# Reading the interface of a minibinder on an SH3b domain-containing protein

The surface this binder covers is a patchwork of short strands and loops, mixing hydrophobic side chains, charged groups and exposed backbone. It belongs to an SH3b domain-containing protein from Phreatobacter, and the binder is a helical miniprotein of 67 residues. Nothing here rests on binding measurements: every structure and every effect is a prediction.

Target sequence: MTRLPSHARRTALAAAVCALMGAASPAHAINAVCEVLPTSDGFAALRAGPSTDARLIARMKTGHSVHLRARNQGEVIRSGPWTQVIYWPNGELYIPSQPEFRTGQIGWVAQRLIGDCG

Starting binder: SESELERELRNQMKGQMAYLLREVRKKGKLSKRKRKTLRLIREYFKEMGIPIEEEDVAIMERFFASQ

Folding the sequences together gives this model.
């Protein structure tokens, strides 16, 4: 004879589905395309090295796109507050199959000047 | 042979696509730059013969048709 007390409440804590299951490669997701953020000068400098003293390659206008460089394991290439990016003329985006891809310039930008990555 | 840079970017594109499709599922929209990026990655994968999950293909087709 089975008795079920009416006072017993089974609070099944629905385990919140871990949001981490939806993130397949956080480093790779962060290694996406970013935008040049608004700055007082209207641009971010693309430099030949990770220093304010390094040769200026380009003035990247606010809203222009940059593509983050990464090491073999997907880690963004950084030197202190600087990150390495690829920048194409007029802030365009190109993929390797396009002939314009070769117009890309590799350089360093202060990390604080880029965002909205993805 | 594929250059090291091209391999690096191709590997990043898989993560980029996954991220952008999550944003489409969540918000139903992308900024102009993000729409262009997703379109470029889809075109590249098609040209290179890199398989895309059927669910992701369907999502992209519906999304771009609604533009």

Each variant is compared with its parent sequence, the best design up to that point.

## 1. What do isoleucine in place of Arg22 and tyrosine in place of Arg33 do to the binder?

The predicted effect is strongly negative, and the variant has no reliable docked position. Binder Arg22, in helix 1, makes no lasting target contact. Binder Arg33, in helix 2, forms salt bridges with target Glu35 and Asp116 and hydrogen bonds to nearby backbone. Losing that charge is the likelier cause, though the mutations are not separated.

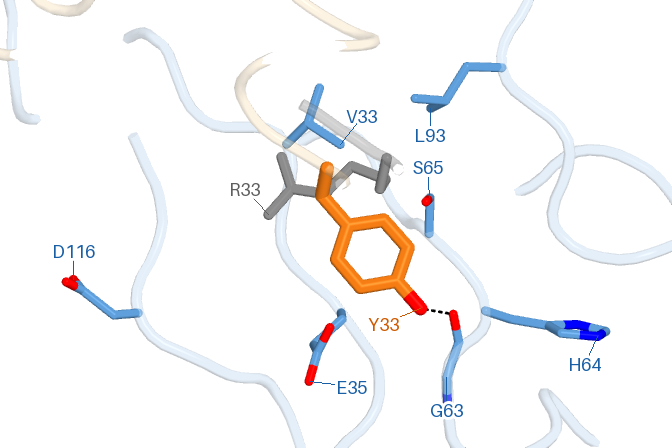
Tyrosine in place of binder Arg33 near target Val33, Glu35 and Asp116, with the old side chain gray, the new one orange and target residues blue. Each close-up shows one of several predicted models, with close polar atoms joined by dashes; the discussion ignores those that don't recur across predictions.

## 2. How does the binder fare with lysine in place of Leu5?

It comes out far behind in the prediction, with no dependable binding mode. Leu5, in helix 1, rests against target Arg69, Ile86 and Phe101. Lysine probably suits this spot poorly because it brings a positive charge beside an arginine and two hydrophobic residues.

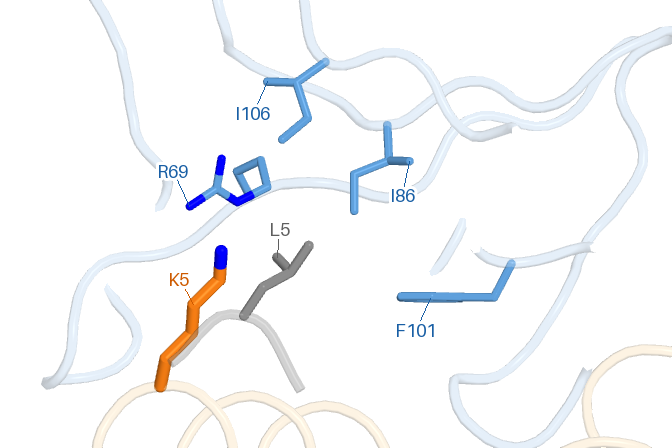
Lysine in place of binder Leu5, overlaid on the parent's pose, with target Arg69, Ile86 and Phe101.

## 3. What about asparagine in place of Glu4?

The mutation is predicted to be tolerated, and the parent sequence stays. Glu4, in helix 1, only grazes target Asn72, and asparagine finds no lasting partner, so little seems to be at stake.

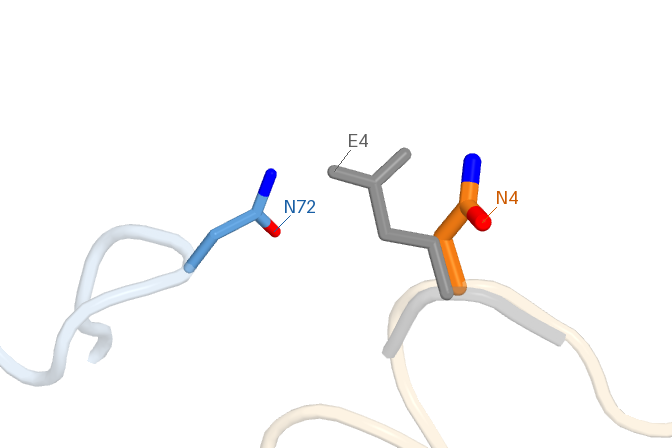
Asparagine in place of binder Glu4, with target Asn72.

## 4. What follows from threonine in place of Gln12?

The modelled interaction gets stronger, and this variant becomes the parent sequence. Threonine keeps this helix 1 position's hydrogen bond to target His67 but gives up the one to the backbone of target Leu68. Binder Leu5 leaves target Ile86, while binder Gln16 gains packing on target Val33 and hydrogen bonds to the backbone of Ala32 and Val33. The shorter side chain may let the helix settle where Gln16 can reach.

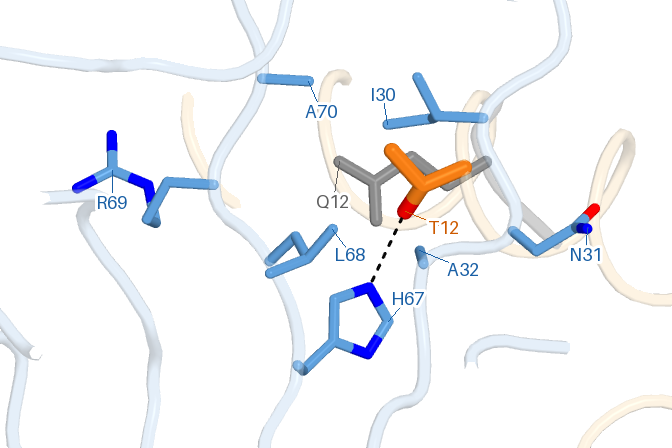
Threonine in place of binder Gln12, with target Ala32, His67 and Leu68.

## 5. What happens with tyrosine in place of Gln16 and methionine in place of Arg33?

The pair is predicted to be severely damaging. Tyrosine in helix 1 still lies against target Val33 and Gly118 but makes none of glutamine's backbone hydrogen bonds. Methionine in helix 2 trades arginine's salt bridges and hydrogen bonds for contact with target Gly91, and the binder shifts. Either loss could be responsible.

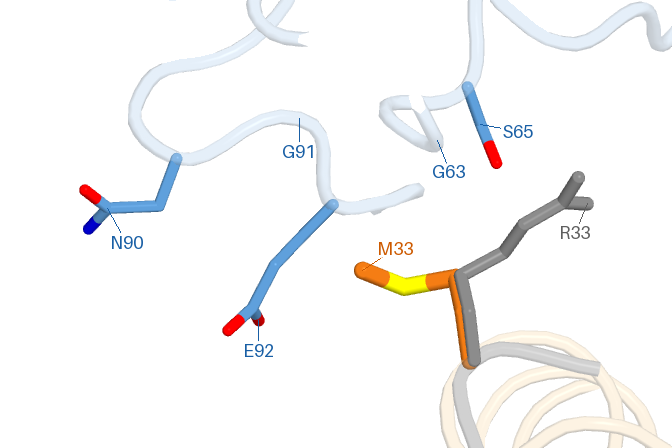
Methionine in place of binder Arg33, with the parent overlaid on the new pose, near target Asn90, Gly91 and Glu92.

## 6. Where do alanine in place of Leu9 and phenylalanine in place of Tyr19 leave the binder?

Far behind its parent in the prediction. In helix 1, Leu9 touches target His67, Ile86 and Phe101, whereas alanine touches Pro96 and Phe101. Phenylalanine retains tyrosine's contacts with target Asn31 and Gly118 and adds Ile30. Binder Thr12 also loses its hydrogen bond to target His67, and binder Gln16 its bonds to target Ala32 and Val33. Reduced bulk at position 9 is a plausible cause, but is not tested alone.

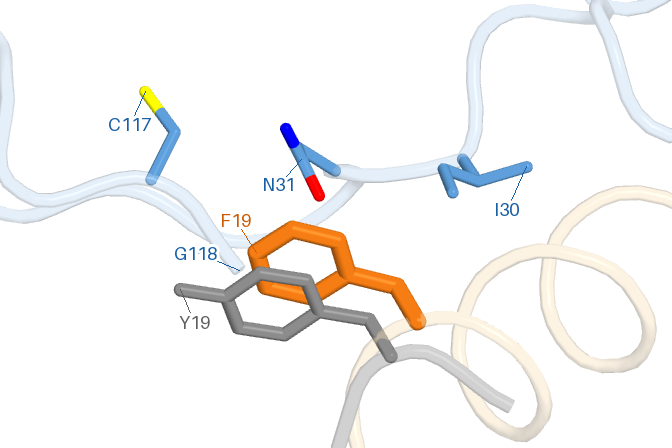
Phenylalanine in place of binder Tyr19, with target Ile30, Asn31 and Gly118.

## 7. What is the effect of asparagine in place of Lys34?

The modelled interaction gets much weaker. Lys34, in helix 2, lies against target Gly118, which the shorter, neutral asparagine hardly reaches. The binder moves, and its Thr12 and Gln16 lose the same hydrogen bonds as in variant 6. Length, or positive charge near target Asp116, may help hold it in place.

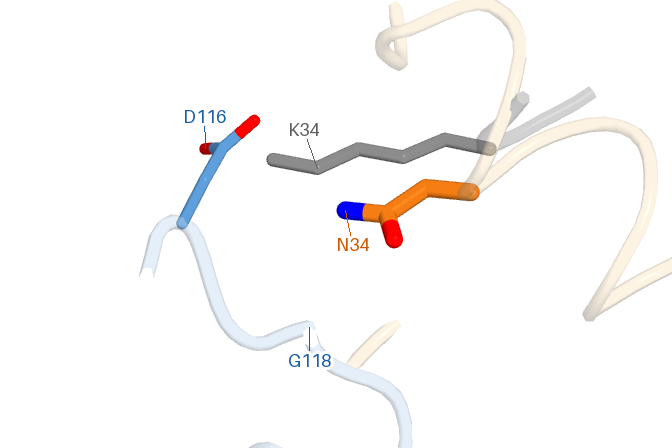
Asparagine in place of binder Lys34, with target Asp116 and Gly118.

## 8. How do glutamate in place of Met13 and valine in place of Arg33 play out?

Their predicted effect is heavily negative, leaving no trustworthy pose. Glutamate puts a charge where Met13, in helix 1, meets hydrophobic target Ile95. Valine cannot supply arginine's salt bridges to target Glu35 and Asp116. Both changes could contribute.

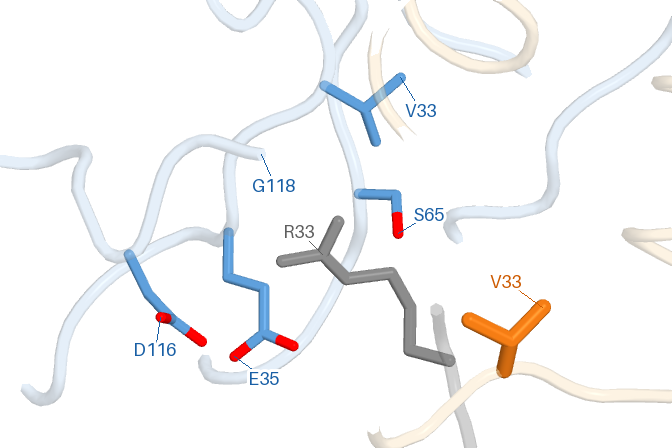
Valine in place of binder Arg33, overlaid on the parent's pose, with target Glu35, Asp116 and Gly118.

## 9. What comes of arginine in place of Leu9 and aspartate in place of Glu47?

This combination is predicted to be highly damaging, and its placement is uncertain. Arginine brings charge to leucine's largely hydrophobic site by target Ile86 and Phe101. Aspartate shortens the helix 2 side chain that hydrogen bonds to target Ser97. The first looks more disruptive, but their shares are unknown.

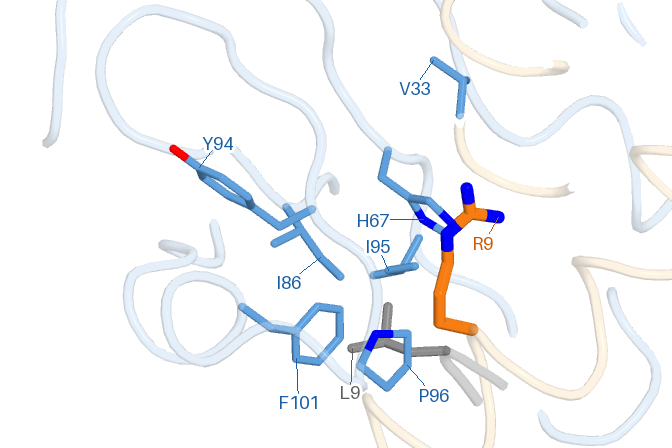
Arginine in place of binder Leu9, with target His67, Ile86 and Phe101.

## 10. How does the binder respond to histidine in place of Gln16 and phenylalanine in place of Leu40?

It comes out about level in the prediction, so neither mutation is kept. Histidine lies along target Asn31, Ala32 and Val33 and retains only the backbone hydrogen bond to Gly118. Phenylalanine, in helix 2, covers target Leu93, Tyr94 and Ile95, as leucine does. The binder shifts, and gains such as a salt bridge from its Glu4 to target Arg69 may offset the losses.

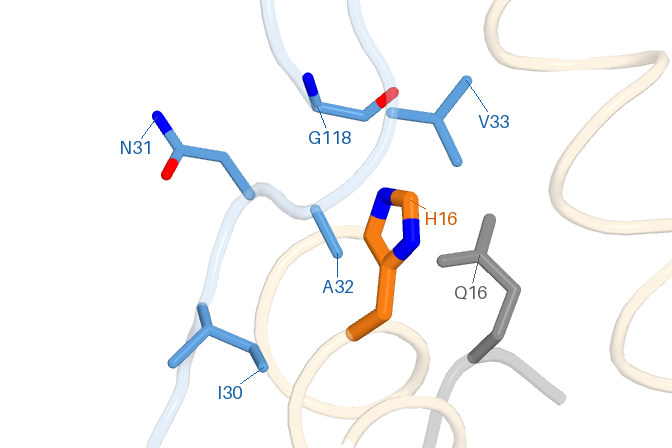
Histidine in place of binder Gln16, with target Asn31, Ala32, Val33 and Gly118.

## 11. What does isoleucine in place of Leu5 bring?

The predicted effect is negative. Leucine rests on target Arg69 in the parent sequence, whereas isoleucine merely brushes Arg69, Ile86, Phe101 and Ile106. Isoleucine branches closer to the backbone, so shape seems to matter here as well as hydrophobicity.

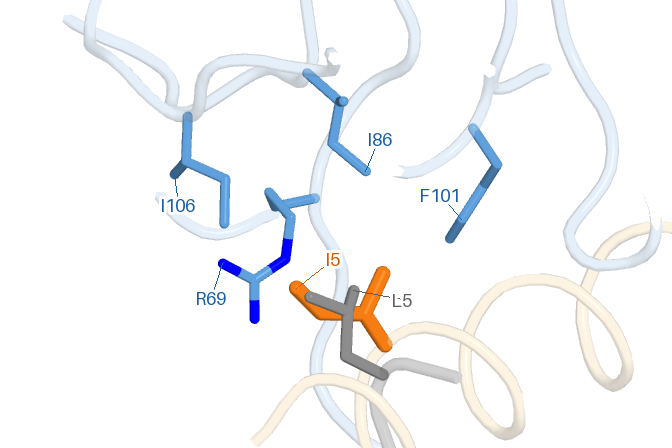
Isoleucine in place of binder Leu5, with target Arg69, Ile86, Phe101 and Ile106.

## 12. And aspartate in place of Glu6 with leucine in place of Lys34?

The modelled interaction gets far weaker. Aspartate in helix 1 still touches target Pro96, and leucine still touches target Gly118. Yet the binder shifts, and its Thr12 and Gln16 again lose their hydrogen bonds to target His67, Ala32 and Val33. The resemblance to variant 7 points to the missing charge at position 34, without clearing aspartate.

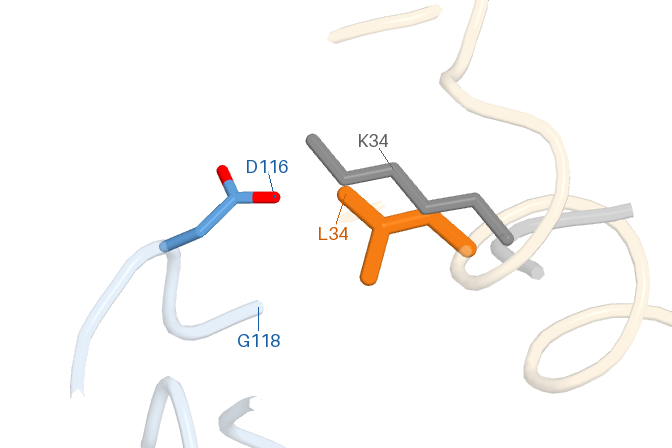
Leucine in place of binder Lys34, with target Asp116 and Gly118.

## 13. What changes with lysine in place of Tyr44?

The variant falls well behind in the prediction. Tyr44, in helix 2, covers target Ile95 and Pro96, while lysine reaches only Ile95. Binder Thr12 loses its hydrogen bond to target His67, and binder Arg33 its salt bridge to target Glu35. A broad ring probably suits this nonpolar loop better than a flexible, charged chain.

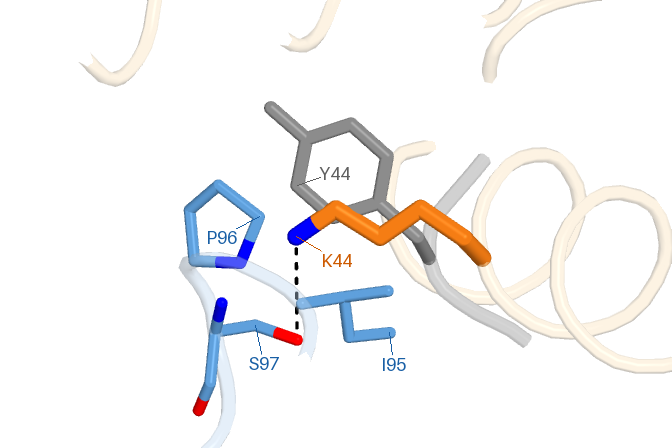
Lysine in place of binder Tyr44, with target Ile95, Pro96 and Ser97.

## 14. What results from proline in place of Leu9 and phenylalanine in place of Lys36?

Together they are predicted to be very damaging, and no convincing pose emerges. Proline removes leucine's bulk beside target His67, Ile86 and Phe101 and may distort helix 1. Phenylalanine cannot form the salt bridge that Lys36, in helix 2, makes with target Glu92. Either could explain the result.

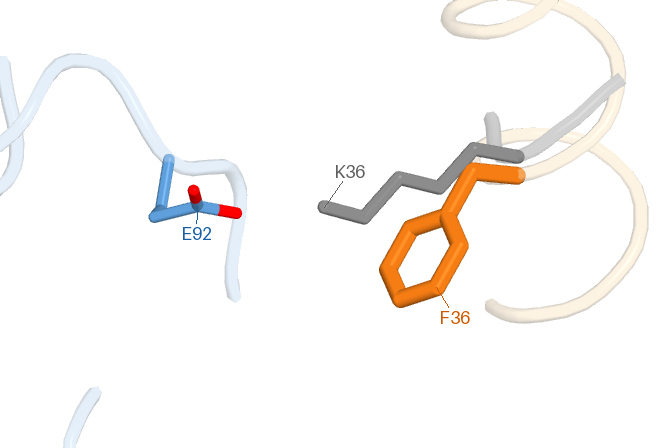
Phenylalanine in place of binder Lys36, overlaid on the parent's pose, with target Glu92.

## 15. How does asparagine in place of Tyr44 compare with the parent?

The modelled interaction gets weaker, though less so than with lysine. Asparagine likewise keeps target Ile95 and loses Pro96, which supports a role for the ring. The milder result may reflect that binder Thr12 and Arg33 keep their polar contacts.

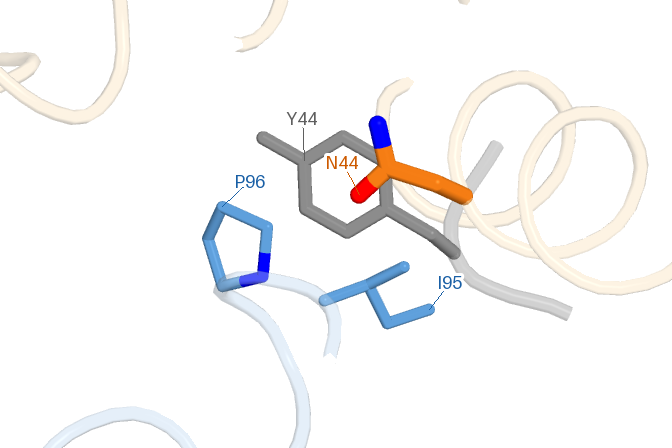
Asparagine in place of binder Tyr44, with target Ile95 and Pro96.

## 16. What do tyrosine in place of Asn11 and arginine in place of Lys34 do?

The pair is predicted to be advantageous and is carried forward. Asn11, in helix 1, has no regular partner, but tyrosine reaches target Gln73. Arginine keeps lysine's contact with target Gly118 and adds a salt bridge to Asp116 and hydrogen bonds to the backbone of both. These gains apparently outweigh some lost packing by binder Glu6, Met13 and Arg33, although neither mutation can be credited alone.

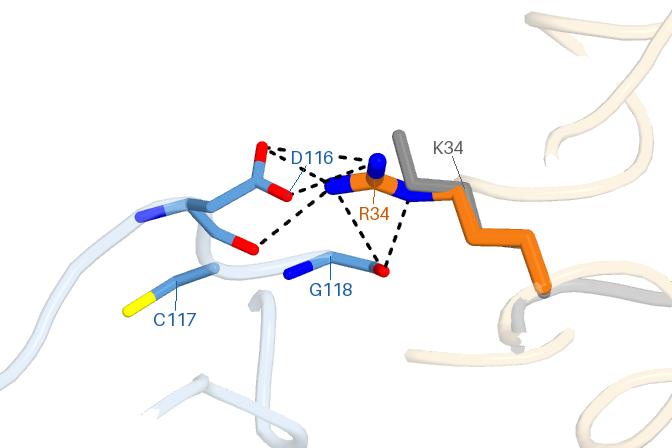
Arginine in place of binder Lys34, with target Asp116, Cys117 and Gly118.

## What does this target want from a binder?

The best design is variant 16, carrying Tyr11, Thr12 and Arg34. It comes out far ahead of the starting binder in the prediction, with a confidently modelled interface.

Final binder: SESELERELRYTMKGQMAYLLREVRKKGKLSKRRRKTLRLIREYFKEMGIPIEEEDVAIMERFFASQ

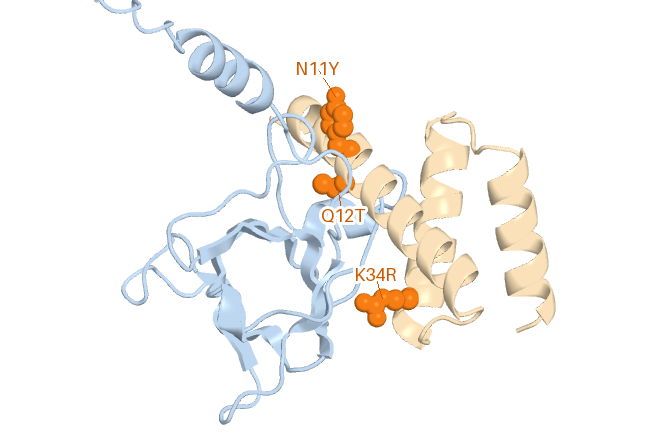
The final complex, with the target pale blue, the binder pale orange and side chains that differ from the start as orange spheres.

In helix 1, the predictions favor leucine at position 5, against target Arg69 and Phe101, and probably at position 9, near target His67 and Phe101. They favor a short hydrogen-bonding threonine at 12 for target His67, and glutamine or perhaps histidine at 16 for exposed target backbone. Tyrosine at 11 may add useful packing, and binder Glu8 pairs with target Arg69, though it is never varied.

In helix 2, they favor long, positive side chains at 33 and 34, facing target Glu35, Asp116 and Gly118. Hydrophobic bulk at 40 and tyrosine at 44 suit the target loop from Leu93 to Pro96.

The predictions argue against lysine or isoleucine at 5, lysine or asparagine at 44, and neutral residues at 34. Replacing binder Leu9 or Arg33 also looks costly, though each is changed only alongside another mutation.